Reshaping a nanobody against a Pectobacterium prophage protein

The starting design is a 120-residue nanobody that rests its CDR2 and CDR3 loops against the helices of a prophage protein from Pectobacterium.

Target sequence: MSRQVYEIQCKVEEALHHVKKSKEILDMWLNLIPNDEAREGESIRVAIVMDQVIEAISCLKKAEDMGASKTGGTK

Starting design: QVQLQESGGGLVQPGGSLRLSCAASGSDFSRLILGWYRQAPGKQREQVATIFRAGDTNYADSVKGRFTISRDNAKNTVYLQMNSLKPEDTAVYYCNAISYGPGSPPRESWGQGTQVTVSS

Co-folded model of the target and the binder:
């Protein structure tokens, strides 16, 4: 296994952890915003940011799976 | 210019179930963030459920475990399955869509609403 591949995999796992934590905060934020007149624009912006964070998580999970395959699956 | 057309509202007894549908046209459905909102008399409109483009969901605490939002991109339709209905779920339910993309400012669209009444 290449040292570079292992190091990349470690960074992917770290990024995935941080992005998942960001999603948890956005999820709570979306639940707290009233959808009344003063908050309508805020709710839309939070939803869009959450949508982008979800896409980033998907990409990172795919990269994580690719790295595991290339390392040969050793424990 | 997303157009949203809701169906499935009605009168139901407490403990009963309803399934709301919302058909979307006029935009690429797979790129929409979709949601259900509700407004009871004398109250402000509140978020009930949101489903994101990748299928992840968010629910208001008052409906978690009882309501399920889902989307069928092949049918351009978003659904709200409502189980274990309570009188406090009585409201007009609105379908919502958010579109956004490169060079396009975010745009929100609403359906006309469908009445759900939970009463004996």
């Amino acid at each position: 296994m290449s040292r570079q591949v292992y190091e990349i995999q470690c960074k992917v796992e770290e990024a995935l952890h941080h992005v998942k934590k960001s999603k948890e905060i956005l999820d709570m934020w979306l639940n707290l915003i009233p959808n009344d007149e003063a908050r309508e624009g805020e709710s839309i912006r939070v939803a869009i940011v959450m949508d982008q964070v979800i896409e980033a998580i998907s990409c990172l999970k795919k990269a994580e799976d690719m790295g595991a395959s290339k390392t040969g699956g050793t424990k | 210019q997303v157009q949203l057309q809701e169906s499935g509202g009605g009168l139901v007894q407490p403990g009963g179930s309803l399934r709301l549908s919302c058909a979307a046209s006029g935009s690429d459905f797979s790129r929409l963030i979709l949601g259900w909102y509700r407004q009871a008399p004398g109250k402000q409109r509140e978020q009930v459920a949101t489903i994101f483009r990748a299928g992840d969901t968010n629910y208001a605490d008052s409906v978690k475990g009882r309501f399920t939002i889902s989307r069928d991109n092949a049918k351009n339709t978003v659904y709200l399955q409502m189980n274990s209905l309570k009188p406090e779920d009585t409201a007009v339910y609105y379908c919502n869509a958010i579109s956004y993309g490169p060079g396009s400012p975010p745009r929100e669209s609403w359906g006309q609403g469908t009445q759900v009444t939970v009463s004996s």

Residues are numbered sequentially along each chain, without an antibody scheme. All structures and binding outcomes here are computational estimates, and none has been measured.

The binder's CDR3 covers target I44 and I48, with help at I48 from I33 in CDR1. CDR2 spreads from target D51 and I54 across to K23, D27, L30 and N31. Each round changes the parent sequence, meaning the best design so far.

Round 1 makes T57I and I98E. Binder T57 in CDR2 only grazes target D27, while I98 in CDR3 rests against target I44 and I48. Carrying both changes, the binder is predicted to bind far worse than the parent sequence. No reliable pose emerges, plausibly because burying a glutamate against two isoleucines is costly.

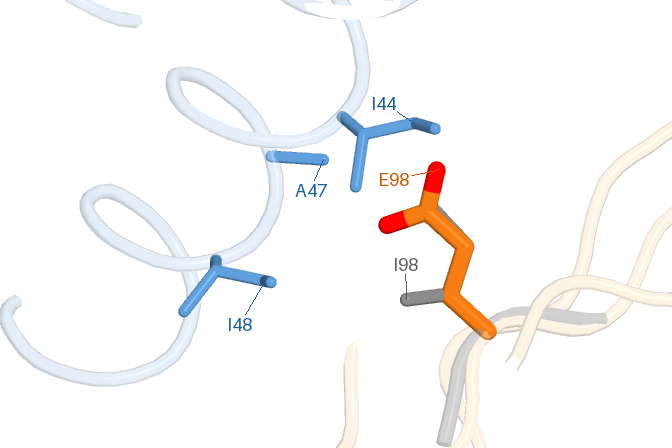
I98E laid onto the parent's pose near target I44, A47 and I48, with the old side chain gray, the new one orange and target residues blue. The close-ups each come from a single predicted structure, whose polar contacts are dashed; some don't hold up in repeat predictions, and the text doesn't count them.

Round 2 tries D56E and Y100D. Binder D56 forms a salt bridge with target K23 and touches I54. Binder Y100 lies against target I48, D51 and Q52, hydrogen bonding to the last two. Relative to the parent sequence, the pair is predicted to bind worse. Its placement is uncertain, but an aspartate would offer target I48 little cover and could repel D51.

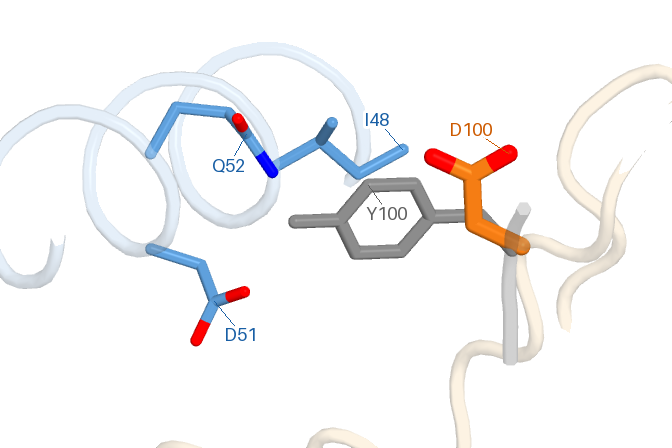
Y100D beside target I48, D51 and Q52.

Round 3 brings F52Y and N58R to CDR2. Binder F52 sits on target A47, M50, D51 and I54, while N58 touches target L30 and hydrogen bonds to D27 and N31. With the parent sequence as the baseline, these changes raise predicted affinity, and both are kept. R58 preserves the asparagine's contacts and adds a salt bridge to target D27, while Y52 covers much the same patch as before. The new charge pair is a likely contributor, though neither change is tested alone.

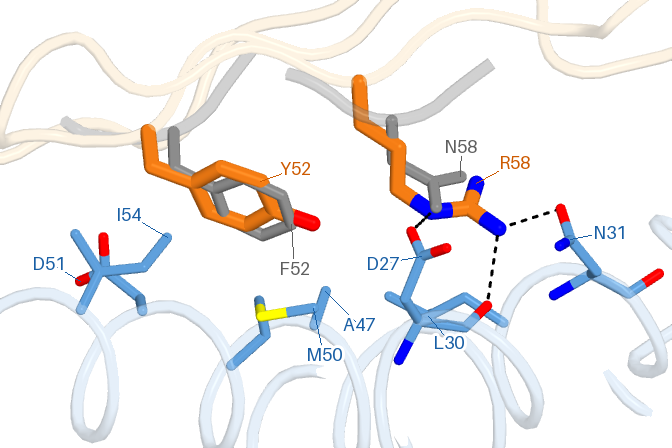
F52Y and N58R among target D27, L30, N31, M50, D51 and I54.

Round 4 changes CDR3 with Y100L and P106F. Both old residues touch target I48, and Y100 also has its hydrogen bonds to target D51 and Q52. With these changes, the binder is expected to bind better, and it becomes the parent sequence. L100 retains only target I48, F106 spans target I44 and I48, and the framework picks up target E37 and E40. Broader hydrophobic cover may outweigh the lost hydrogen bonds.

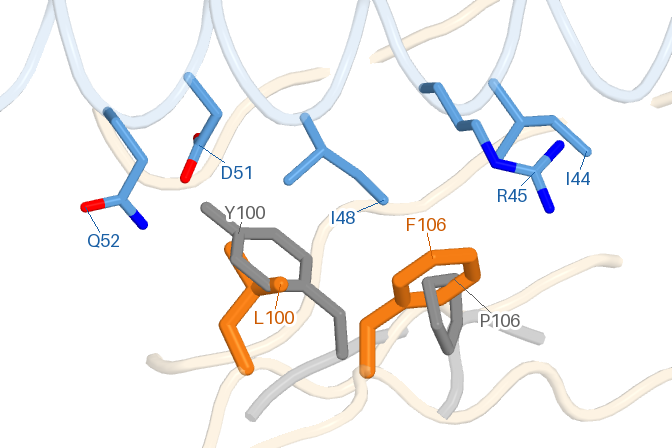
Y100L and P106F beside target I44, I48, D51 and Q52.

Round 5 tests R53M and E108I. Binder R53 in CDR2 touches target D51 and E55, holding D51 through a salt bridge and a backbone hydrogen bond. Binder E108 in CDR3 hardly reaches target I44. Relative to the parent sequence, this variant is predicted to bind about the same, and it is not kept. M53 retains everything but the salt bridge, and I108 settles against target I44. A loss and a gain may cancel, or both may be small.

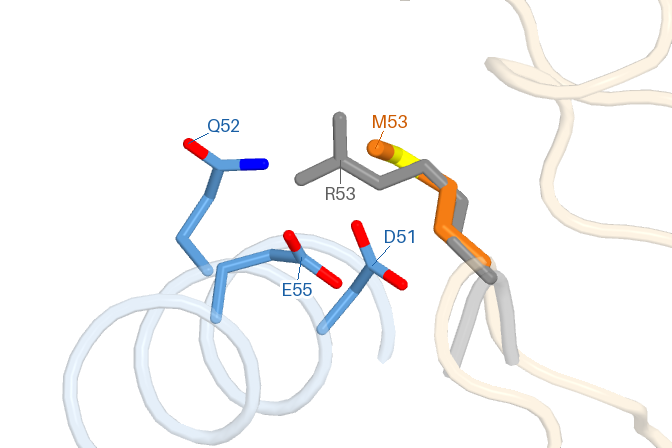
R53M beside target D51, Q52 and E55.

Round 6 makes just Y52T, replacing a ring that in the current parent covers target A47, M50, D51 and I54. Predicted affinity falls far below the parent's baseline, with no dependable pose. Threonine is probably too short to span this mostly nonpolar patch.

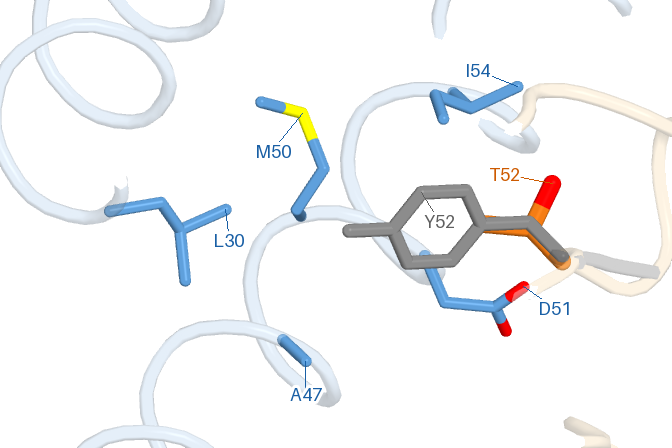
Y52T laid onto the parent's pose near target A47, M50, D51 and I54.

Round 7 pairs R58D with I98V. Binder R58 engages target D27, L30 and N31, and I98 lies on target I44 and I48. Carrying the pair, the binder is modelled to bind far worse and cannot be placed reliably. The likely trouble is an acid facing target D27 where a salt bridge used to be.

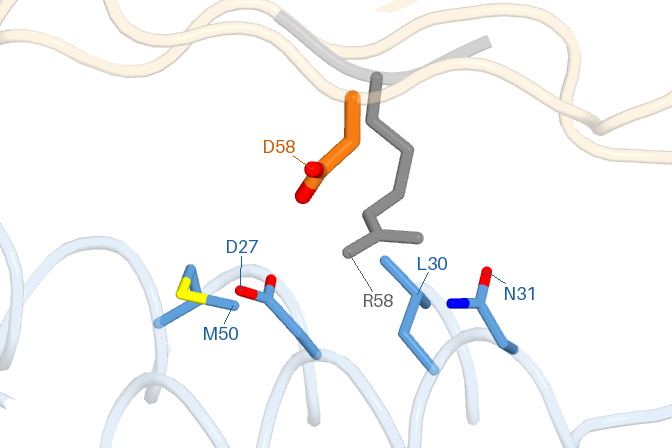
R58D beside target D27, L30, N31 and M50.

Round 8 makes R58Y and L100V, replacing the binder's partner for target D27 and a leucine resting on target I48. Relative to the parent sequence, the result is expected to bind far worse. There is no trustworthy pose to inspect, but tyrosine cannot supply the positive charge, and valine may fall short of target I48.

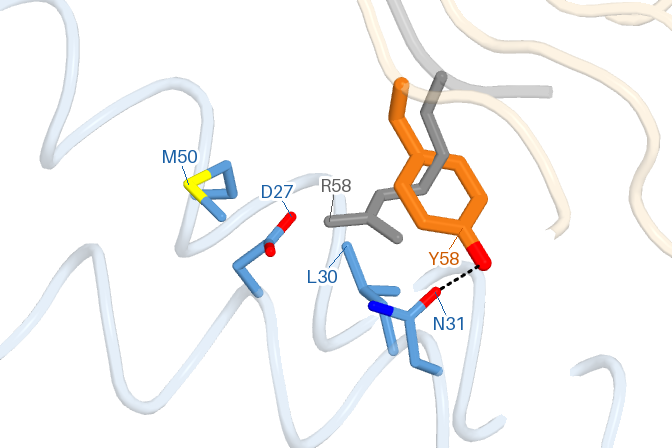
R58Y beside target D27, L30, N31 and M50.

Round 9 takes I98V alone, trimming the side chain that meets target I44 and I48. Computed affinity stays near baseline, and the parent keeps I98. Valine loses target I44 but holds I48, while framework R45 gains a salt bridge to target E37. This tolerance points to R58D as the main problem in round 7.

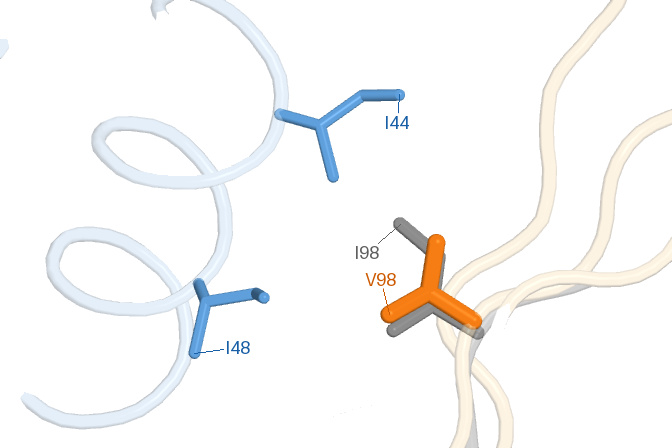
I98V beside target I44 and I48.

Round 10 introduces D56W and E108R. Binder D56 now touches only target I54, and E108 just brushes target I44. Carrying these changes, the binder is predicted to bind far worse. Yet W56 reaches target K23, M50 and I54, and R108 meets target I44, hydrogen bonds to S43 and forms a salt bridge with E40. Framework Y37 and Q44 lose their hold on target E40 and E37, but the contacts do not readily explain so large a drop.

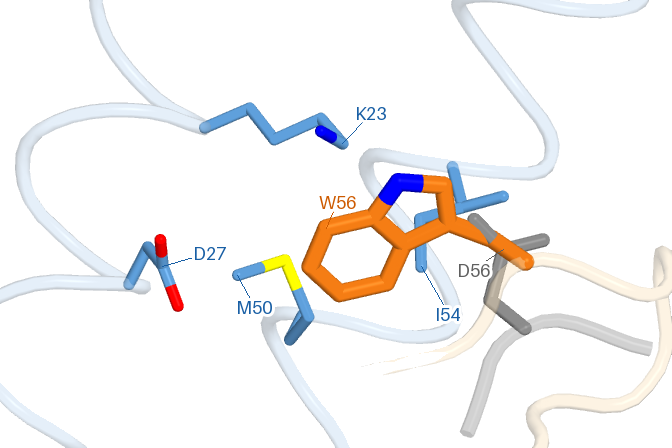
D56W beside target K23, D27, M50 and I54.

Round 11 combines Y52H and A54K. Binder Y52 covers the patch around target M50, while A54 in CDR2 skims target I54 and E55. Relative to the parent sequence, the combination is modelled to bind far worse, and its pose is unresolved. Histidine's smaller, more polar ring may suit the patch poorly, and lysine may crowd its edge.

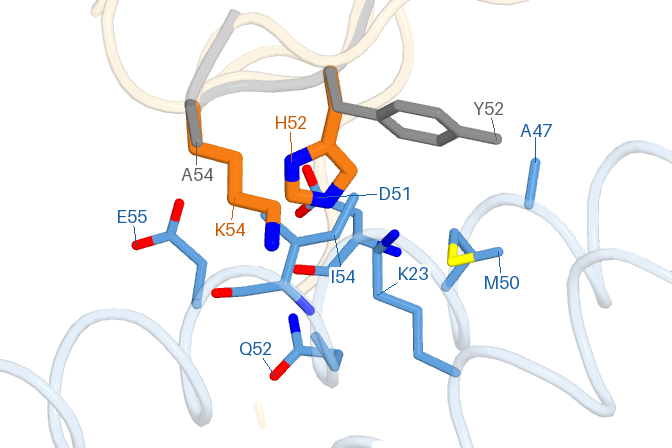
Y52H and A54K laid onto the parent's pose near target A47, M50, D51, I54 and E55.

Round 12 tries Y52L and R58N, exchanging the ring over target M50 and the arginine paired with target D27. Against the parent baseline, predicted affinity drops steeply, and no clear pose appears. Asparagine gives up the salt bridge, but the starting design docks with it, so losing the flat ring probably matters too.

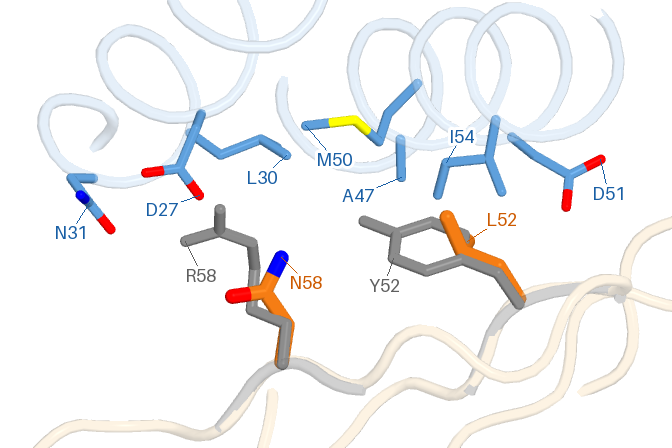
Y52L and R58N laid onto the parent's pose near target D27, L30, N31, M50, D51 and I54.

Round 13 makes Y52R and A54T, where the binder's tyrosine lies across target A47, M50, D51 and I54 and its alanine makes only glancing contact. With both changes, the binder is expected to bind far worse. It finds no convincing placement, suggesting that a positive charge near target D51 may not replace the ring's packing.

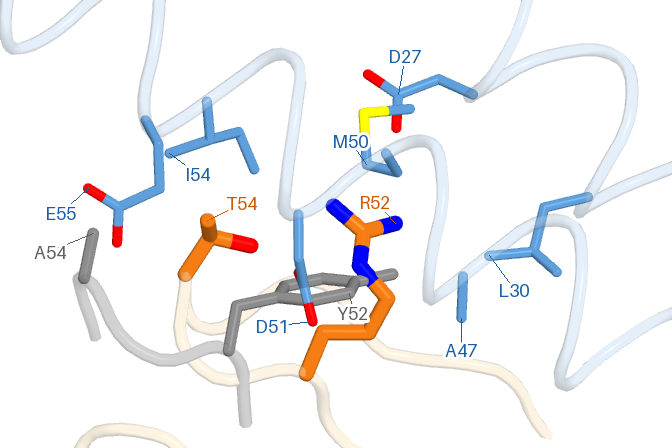
Y52R and A54T near target A47, M50, D51, I54 and E55.

Round 14 tests Y52W and R53Y. Both old residues press against target D51, and R53 forms a salt bridge with it. Relative to the parent sequence, this pair is predicted to bind far worse. The pose is uncertain: tryptophan may be too bulky, tyrosine may fit poorly in the arginine's place, or both.

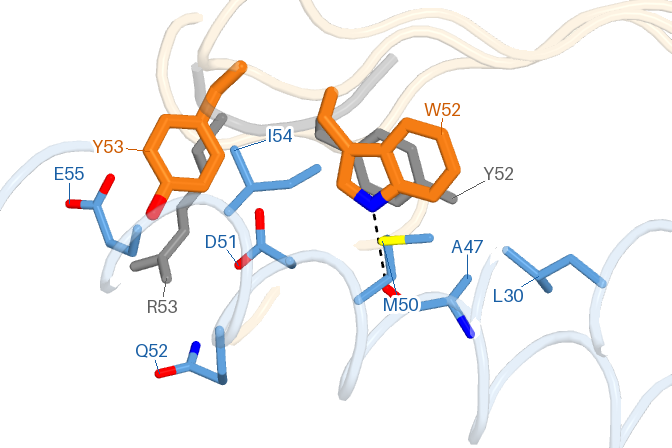
Y52W and R53Y near target A47, M50, D51, I54 and E55.

Round 15 makes E108L alone, at the glutamate that scarcely meets target I44. With the parent sequence as the baseline, it raises predicted affinity and is carried forward. Leucine nestles against target I44, probably extending the hydrophobic cover while removing an acid near target E40. Isoleucine makes the same contact in round 5, where R53M may have masked a benefit.

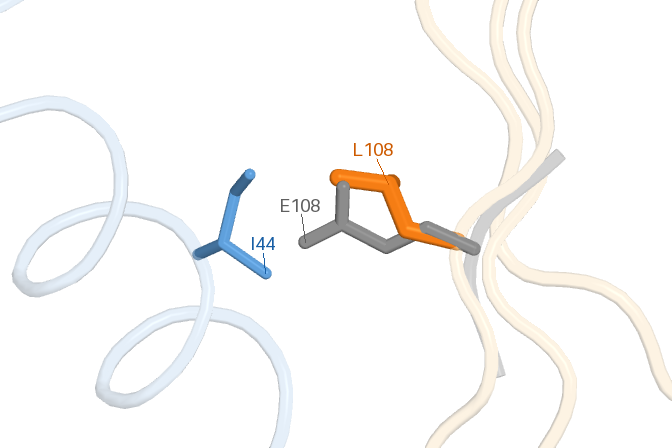
E108L beside target I44.

Round 16 pairs Y52H with A54D, replacing the ring over target M50 and the alanine bordering target I54 and E55. Carrying them, the binder is predicted to bind far worse than the new parent, without a reliable pose. Histidine fares badly beside either charge, which makes it the shared suspect, although aspartate could also repel target E55.

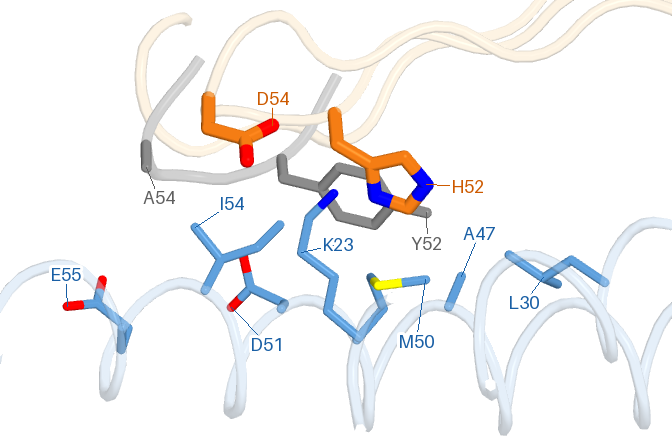
Y52H and A54D near target A47, M50, D51, I54 and E55.

The best design is the one from round 15, carrying F52Y, N58R, Y100L, P106F and E108L. It is predicted to bind far better than the start, with a confidently modelled interface.

Final design: QVQLQESGGGLVQPGGSLRLSCAASGSDFSRLILGWYRQAPGKQREQVATIYRAGDTRYADSVKGRFTISRDNAKNTVYLQMNSLKPEDTAVYYCNAISLGPGSPFRLSWGQGTQVTVSS

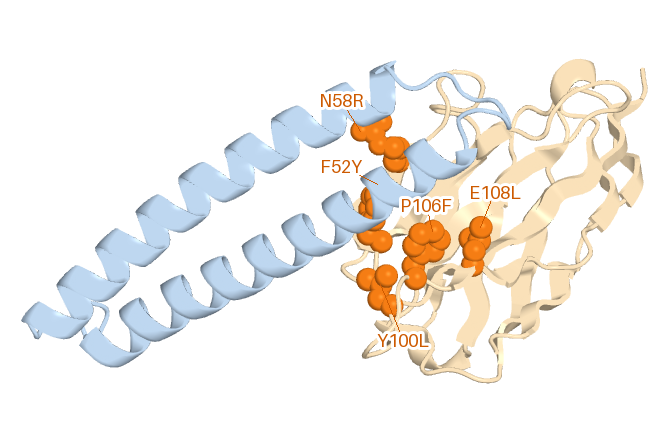
The final complex, with the target pale blue, the binder pale orange and side chains that differ from the start as orange spheres.

The predictions favor hydrophobic cover over target I44 and I48, supplied by binder I33, I98, L100, F106 and L108, with valine tolerated at 98. In CDR2, they favor tyrosine at 52 across target A47, M50, D51 and I54, a patch phenylalanine also covers, and arginine at 58 to pair with target D27. Binder R53 holds target D51, though its charge may be dispensable, and framework residues meet target E37 and E40.

The clearest things to avoid are a small side chain such as threonine at binder position 52 and an acid at 58. With less certainty, because the changes come in pairs, the predictions also disfavor histidine, leucine, arginine or tryptophan at 52, acids at 98 or 100, and tryptophan at 56 together with arginine at 108.